Engineer: The target is a diguanylate cyclase from Thalassotalea marina, possibly just one domain of it: MTGLPNRKALFKRLEKQRADAITILYCDLDKFKAANDQHGHVIGDKLLKQFATNLQQKFGIENSYRLGGDEFIALYHLQFNENELITLRQELAMGLSEFKVGVSFGHHQLLPDETPDHGLHEADIMMYRDKTTREEQTIRAFPKKYRKVPREDST

The starting design is an 89-residue minibinder: GEERKKEYIKTIKDAKKIAERRLKLLNEDPKKNYEEAMKLGVIMADRAGIVYDIAKENPSDKEIQEAAFQFFYVVHRSEKALDNYLMSQ

Predicted starting complex, target first:
Amino acid sequence: MTGLPNRKALFKRLEKQRADAITILYCDLDKFKAANDQHGHVIGDKLLKQFATNLQQKFGIENSYRLGGDEFIALYHLQFNENELITLRQELAMGLSEFKVGVSFGHHQLLPDETPDHGLHEADIMMYRDKTTREEQTIRAFPKKYRKVPREDST
Amino acid sequence: GEERKKEYIKTIKDAKKIAERRLKLLNEDPKKNYEEAMKLGVIMADRAGIVYDIAKENPSDKEIQEAAFQFFYVVHRSEKALDNYLMSQ
């Protein structure tokens, strides 16, 4: 559907790249489920294809992967400074804002003795902190959908 | 107090076990385990409200904040596993 290689291909690549300093970028589309639910599968697929295009245009097809759903990986060697990360978010979000979909990501440089699973977990954790921190600036630090609705004295 | 903090931490960790069980079921066989995972989802959502309130009421307590973060991360992974299964149908 997106044309990107899958999780199996990613793991095969990461096992061969252990000697090189490679960084994992773990990406997640903000509010993708809501957009998919509101606008249907055709629009949802369009958003996934658009993000896949943005990712491979930035990092190349050989460095871009889709893990499933709205989760994607890019691999790269050069580090981004803070300003470059701001620009990267804008580039990766290109064409998504029409449906109020954004991008959260985390990065983790794979250590020589680190398993691919652990490296992916570290990048995912950073991505999740990125997602919750940005929501904190406009809402509470944790997802509001789990907030109990106030009713008299019951909450 | 220290007793109330211990109670909060235990509550958060017990809630996390529910989310971990749901995630495990969805990772192992989401089709076979679907009904059980959805039942755990209802419980998990109820516990998430409680954990959210504990975290909101203790914003400067690093131990409570870390426990709540770890709980919500597992909730997030559990929801992703379900969403990925449903999208594959």

Where does it sit?

Analyst: Binder helix 3 lies along the target helix bearing I125, Y128 and R129, and reaches an acidic patch of target D28, D70, E71 and D124. Binder helix 2 faces the target segment from F142 to K148. All structures and binding effects here are computational predictions, not experimental measurements.

Engineer: Taking that design as the baseline, a quick sanity check on D46E/F69E/F72W: gain, loss, or wash?

Analyst: A predicted loss. Binder F69 rests against target I125, Y128 and R129, whereas glutamate only pairs with R129, which loses its salt bridge to binder E66. Binder W72 keeps only target F142, and binder E46 gives up the bridge to target K148. Reduced aromatic packing is a plausible cause.

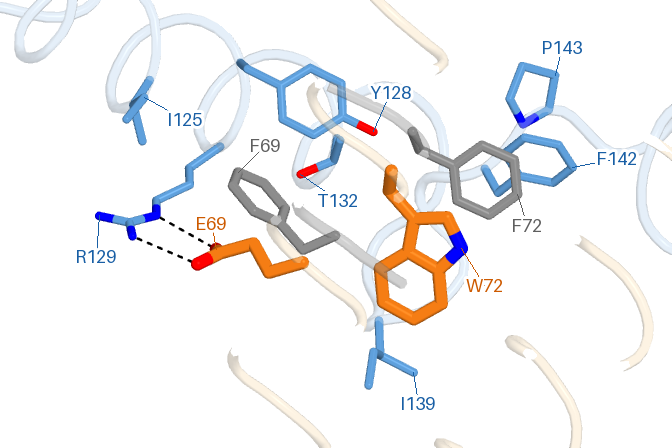
F72W and F69E near target Y128, R129 and F142, with old side chains gray, new ones orange and target residues blue. Only one of the repeated predictions is pictured each time, with dashes for its possible hydrogen bonds; the discussion ignores those that don't recur across predictions.

Engineer: What does V42D/I50L/F69P do to affinity?

Analyst: It sharply reduces predicted affinity. Binder positions 42 and 50 have little target contact before or after, but proline at 69 loses the phenylalanine's packing on the target helix. Lacking a backbone NH, it may also distort binder helix 3.

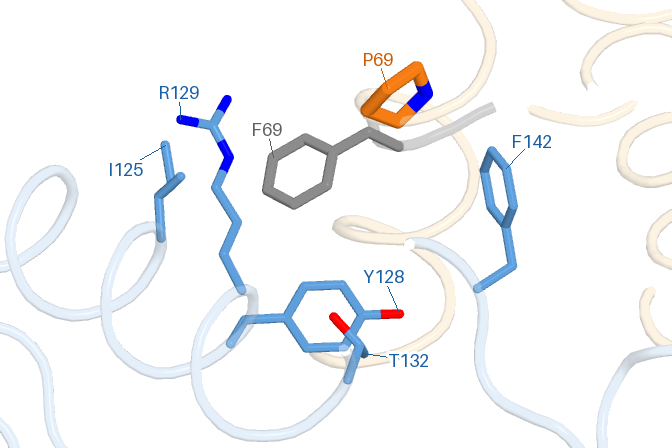
F69P near target I125, Y128 and R129.

Engineer: Does A45Y/G49Y/Y52Q compromise recognition of the target?

Analyst: No, predicted recognition improves, and this becomes the baseline. Two tiny residues with almost no contact become tyrosines, and the pose shifts. Binder Y45 lies against target F142, P143 and Y146, while binder Y49 meets target I139 and F142 and hydrogen-bonds to the latter's backbone. Binder Q52 trades the old ring's packing for contacts with target T138 and I139. The new rings probably cover this nonpolar stretch better.

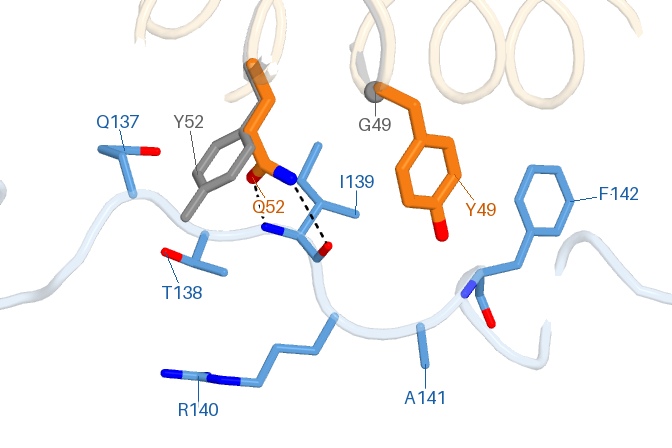
Y52Q and G49Y near target T138, I139 and F142, with the old binder laid onto the new pose.

Engineer: Verdict on D46F/E79I/M87S?

Analyst: Strongly detrimental in the prediction. In the baseline, binder D46 pairs with target R151, and binder E79 bonds to target K145 and Y146. The hydrophobic replacements lose those links, and binder S87 loses methionine's contact with target F32. The pose moves, and the new phenylalanine's packing around target V149 apparently cannot compensate.

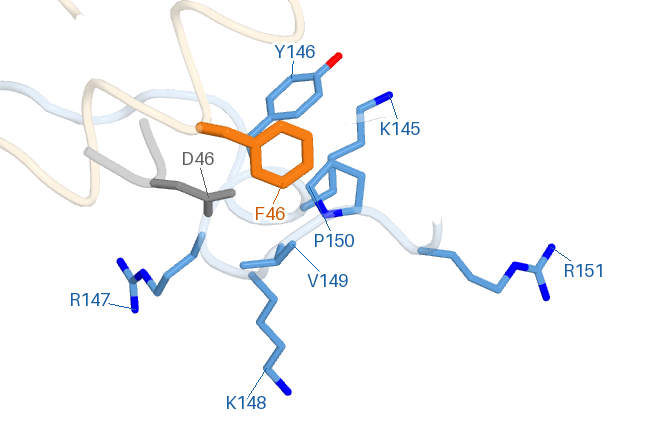
D46F near target K148, V149, P150 and R151.

Engineer: Is V42D/N84Y/M87E a gain, a loss, or a wash?

Analyst: A predicted gain, and the new baseline. Where asparagine only grazed the target, binder Y84 hydrogen-bonds to target E71 and the G68 backbone. Binder D42 exchanges valine's broader packing for a hydrogen bond and contact with target Y146, while binder E87 leaves target F32. In the shifted pose, binder Y49 bonds to the backbone of target Y146 and K148. The added hydrogen bonds may outweigh the lost packing.

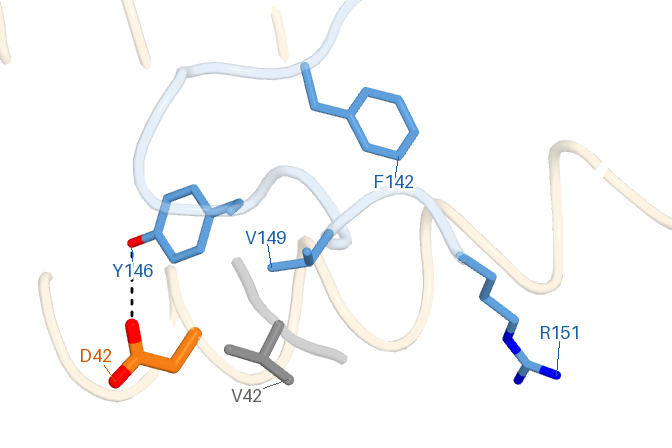
V42D near target F142, Y146, V149 and R151.

Engineer: How does D42V/Y49G/Q52Y affect affinity?

Analyst: It lowers predicted affinity. All three positions return to their starting residues. Binder Y52 regains packing around target F142, but binder V42 loses target Y146, and glycine at 49 has no side chain to reach the target backbone. A ring at 52 seems not to make up for those losses.

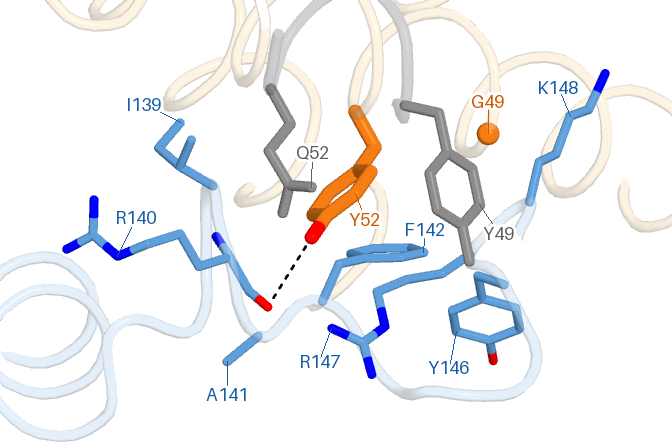
Q52Y and Y49G near target R140, F142, Y146 and K148.

Engineer: Does recognition suffer with Y45F/A48L/Y84D?

Analyst: Yes, severely, as modelled. Binder D84 loses the tyrosine's contacts and may be repelled by the target's acidic patch. The pose changes, leaving binder F45 only brushing target F142 and P143. Binder L48 meets target F142 as alanine did, so its bulk finds no new partner.

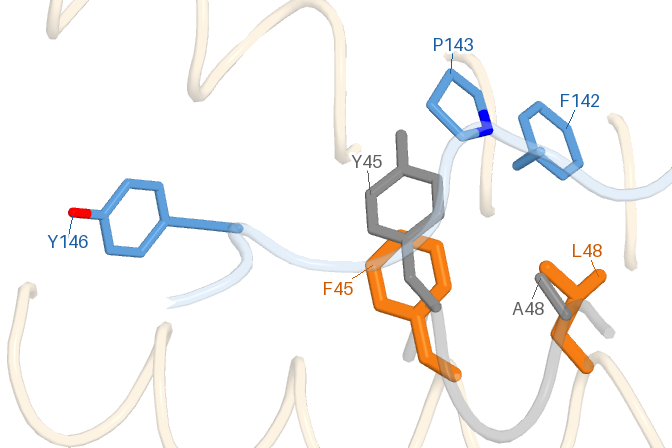
Y45F and A48L near target F142, P143 and Y146.

Engineer: Your verdict on Y49F/F69Y/Y73K?

Analyst: Predicted to be very detrimental. The variant cannot be placed reliably, so its contacts are unknown. In the baseline, binder Y73 hydrogen-bonds to target H121 and D124 while its ring lies on target I125 and Y128. Lysine is unlikely to do both jobs, though the other mutations may share the blame.

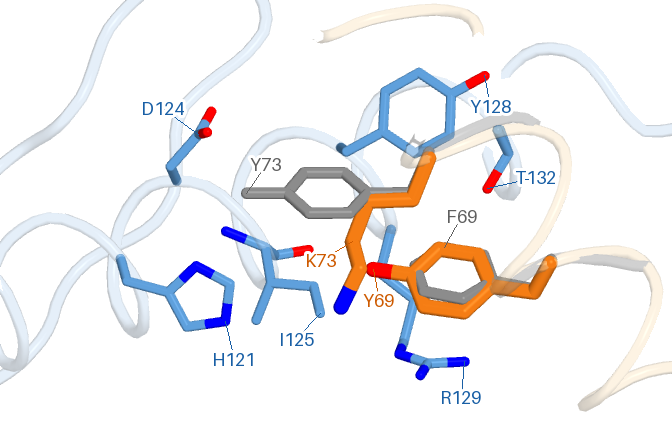
Y73K and F69Y near target H121, D124 and Y128, with the variant laid onto the earlier design's pose.

Engineer: Quick check on Y49F/F69Y/Q70V: gain, loss, or wash?

Analyst: A large predicted loss, even with binder Y73 intact. Without a hydroxyl, binder F49 keeps target F142 but loses both backbone hydrogen bonds. With an added hydroxyl, binder Y69 only skims the target helix. Binder position 70 has little contact to lose. I infer that 49 benefits from a polar tip, while 69 suits a plain ring.

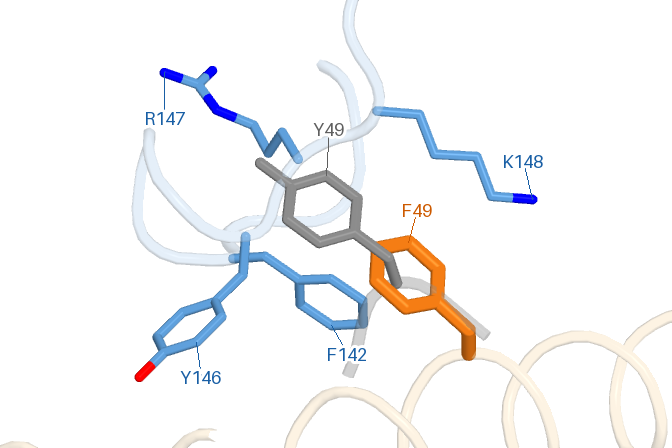
Y49F near target F142, Y146 and K148.

Engineer: What happens to affinity with F72N/K80E/E87K?

Analyst: Predicted affinity falls steeply, and no dependable pose emerges. In the baseline, binder K80 pairs with target D28 and D70, so glutamate there would probably be repelled. Asparagine at binder 72 also removes a ring that sits against target Y128 and F142.

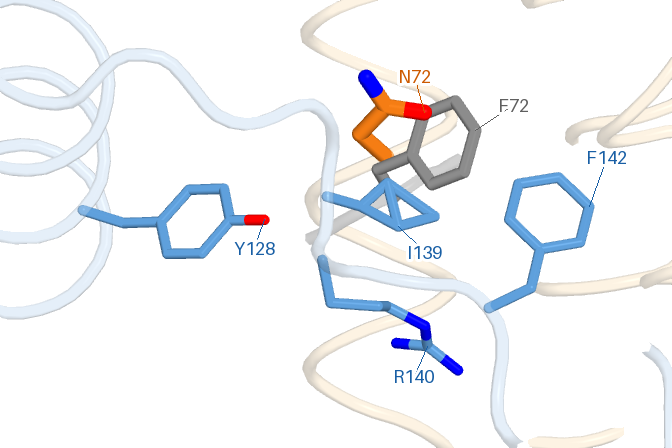
F72N near target Y128, R140 and F142.

Engineer: Does D42R/Y45R/K80L compromise recognition?

Analyst: Yes, predicted recognition is badly compromised. Binder L80 cannot form lysine's salt bridges. As the pose shifts, binder R42 loses target Y146, and binder R45 retains only target F142. Two arginines may also be unwelcome beside a target segment already rich in positive charge.

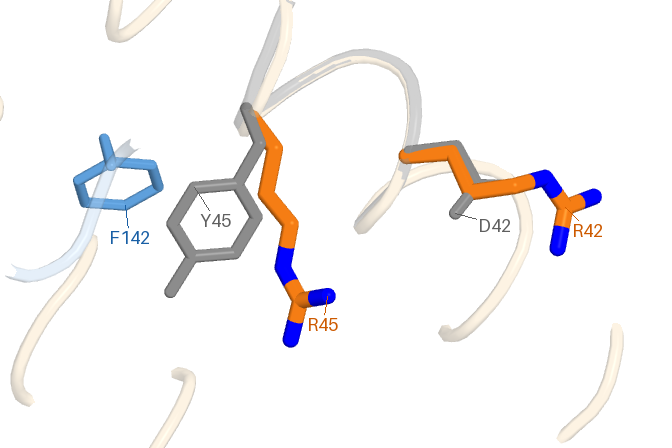
Y45R and D42R with target F142, the old binder laid onto the new pose.

Engineer: Verdict on Y45F/Q70Y/Y84N?

Analyst: Detrimental, by prediction. Binder F45 keeps the tyrosine's packing partners this time, and binder Y70 gains contact with target I125. However, binder N84 loses the bonds to target G68 and E71, and binder D42 and Y49 lose their hydrogen bonds too. Packing alone seems not to replace these polar links.

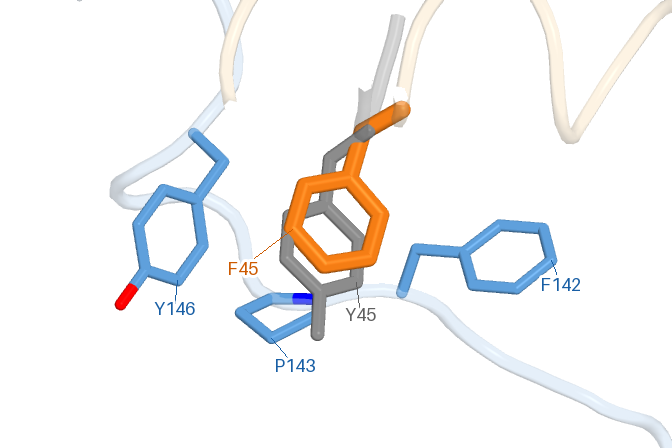
Y45F near target F142, P143 and Y146.

Engineer: Gain, loss, or wash for Y45I/F69Y/F72I?

Analyst: A heavy predicted loss, with a pose too uncertain to read. Binder Y45 and F72 both contact target F142 in the baseline. Isoleucine is hydrophobic too, but shorter and branched, so it may be a poor substitute for those flat rings. F69Y could also contribute.

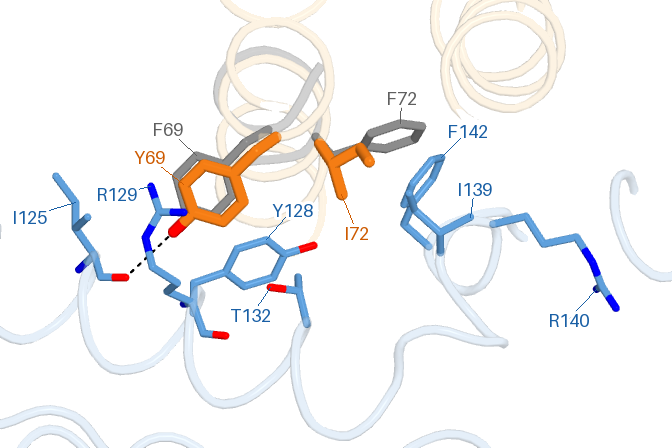
F72I and F69Y near target I125, Y128 and F142.

Engineer: What does Y8L/D46E/S60D do to affinity?

Analyst: It raises predicted affinity, so this becomes the baseline. Binder positions 8, in helix 1, and 60, in a loop, have no lasting target contact before or after. The longer acid at 46 just reaches target K148, and binder D42 gains a salt bridge to target K145. Extra negative charge may suit that basic segment, but the contacts explain little more.

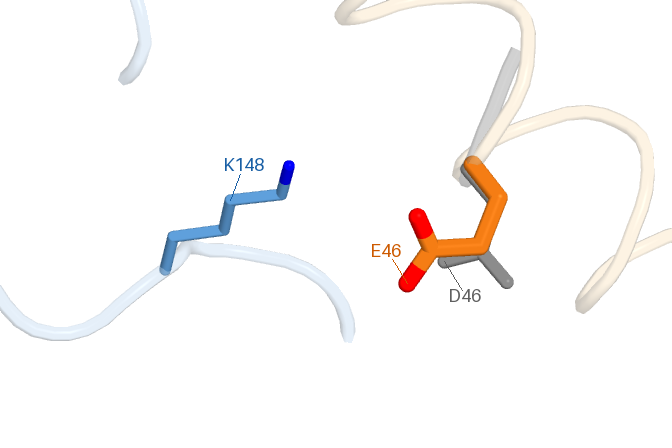
D46E near target K148.

Engineer: Is recognition compromised by Y49D/Q70A/H76R?

Analyst: Yes, in the prediction. Binder R76 keeps histidine's contact with target Y128 and adds salt bridges to target D28, E71 and D124. But binder D49 loses all the tyrosine's contacts, the pose moves, and binder D42 releases target K145 and Y146. The losses on helix 2 apparently outweigh the new bridges.

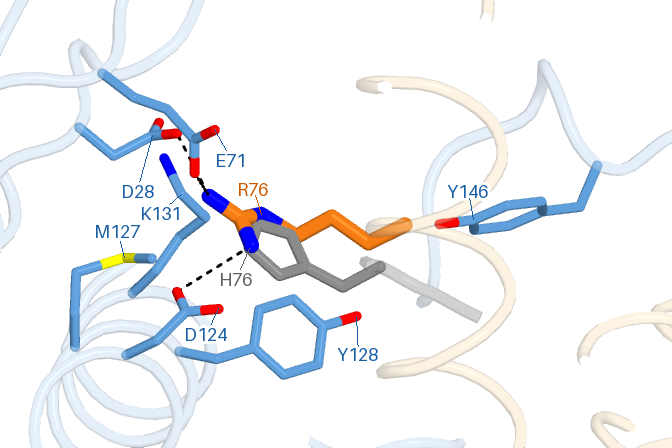
H76R near target D28, E71, D124 and Y128.

Engineer: What is the verdict on M38E/A48V/F69I?

Analyst: Detrimental, as computed. Binder E38 gains a bridge to target K145 while binder D42 loses its own, and binder V48 still meets target F142. Binder I69 keeps target R129 but loses I125 and Y128, which looks like the likelier cost.

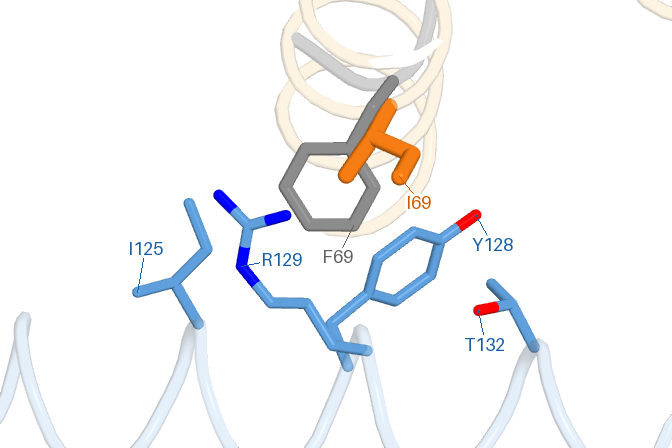
F69I near target I125, Y128 and R129.

Engineer: Sanity check on F72Y/R77I/Y84L: gain, loss, or wash?

Analyst: A large predicted loss. Binder I77 gives up arginine's bridges to target E71 and D124, and binder L84 loses the bonds to target G68 and E71. In the altered pose, binder Y72 also leaves target Y128. Aliphatic side chains probably leave the acidic patch short of polar partners.

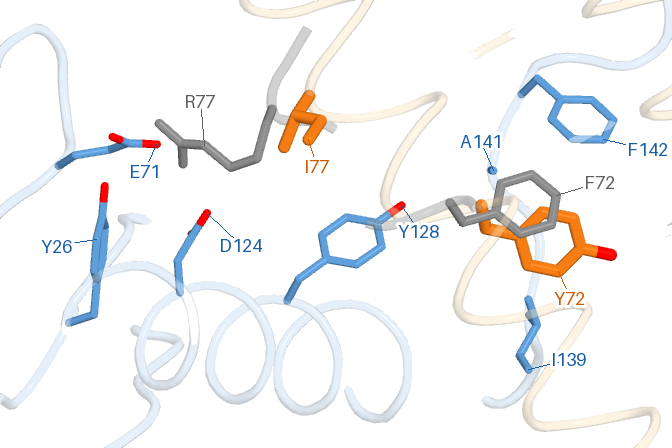
F72Y and R77I near target E71, D124, Y128 and F142.

Engineer: How does affinity respond to Y45E/Y73F/R77L?

Analyst: Predicted affinity drops sharply. Binder F73 preserves the packing but not the hydrogen bonds to target H121 and D124, and binder L77 loses both salt bridges. The pose shifts, with binder E45 pairing with target R147 but leaving target P143 and Y146. Lost bonds at the acidic patch are again a plausible cause.

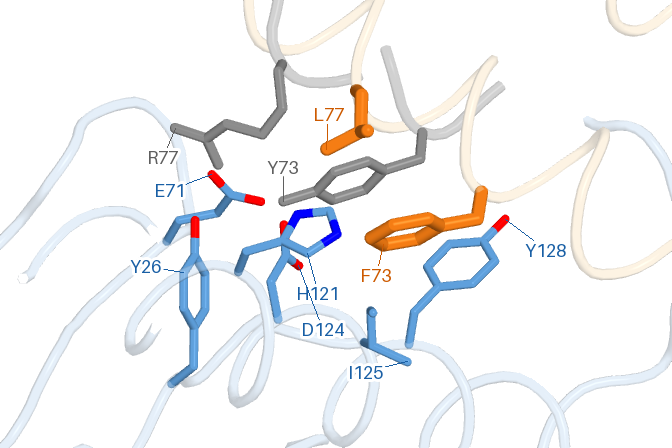
Y73F and R77L near target E71, H121 and D124.

Engineer: Which design comes out best overall?

Analyst: The one carrying Y8L/V42D/A45Y/D46E/G49Y/Y52Q/S60D/N84Y/M87E, predicted to be far better than the start, with a confidently modelled interface: GEERKKELIKTIKDAKKIAERRLKLLNEDPKKNYEEAMKLGDIMYERAYIVQDIAKENPDDKEIQEAAFQFFYVVHRSEKALDYYLESQ

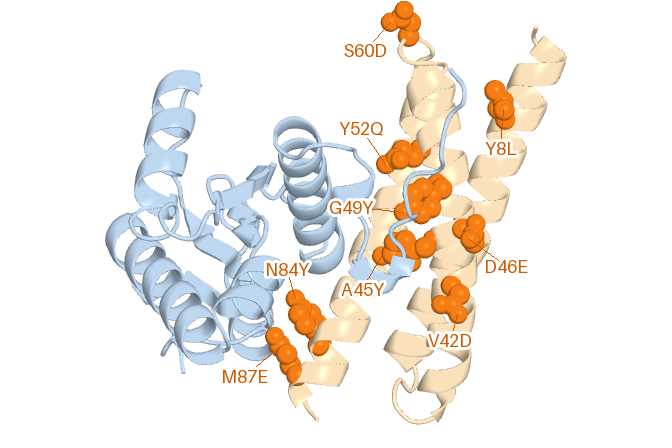
The whole final complex, with the target pale blue, the binder pale orange and side chains that differ from the start as orange spheres.

Engineer: So what does this target want from a binder?

Analyst: The mutations come in groups, so individual preferences are inferences. On binder helix 3, the predictions favor phenylalanines at 69 and 72 around target Y128, and a tyrosine at 73 that both packs and hydrogen-bonds. They favor positive residues at binder 77 and 80 facing the acidic patch, and tyrosine at 84 reaching target G68 and E71. Binder E66 and D83 add salt bridges to target R129 and K33, respectively.

On binder helix 2, they favor tyrosines at 45 and 49, covering target F142, with the hydroxyl at 49 available to the target backbone. An acid at binder 42 suits target K145 and Y146.

They disfavor variants that replace those aromatics, even with close relatives, put acidic or aliphatic residues against the acidic patch, or bring arginines to binder 42 and 45. New salt bridges bring no predicted benefit in variants that also give up this ring packing and its neighboring hydrogen bonds.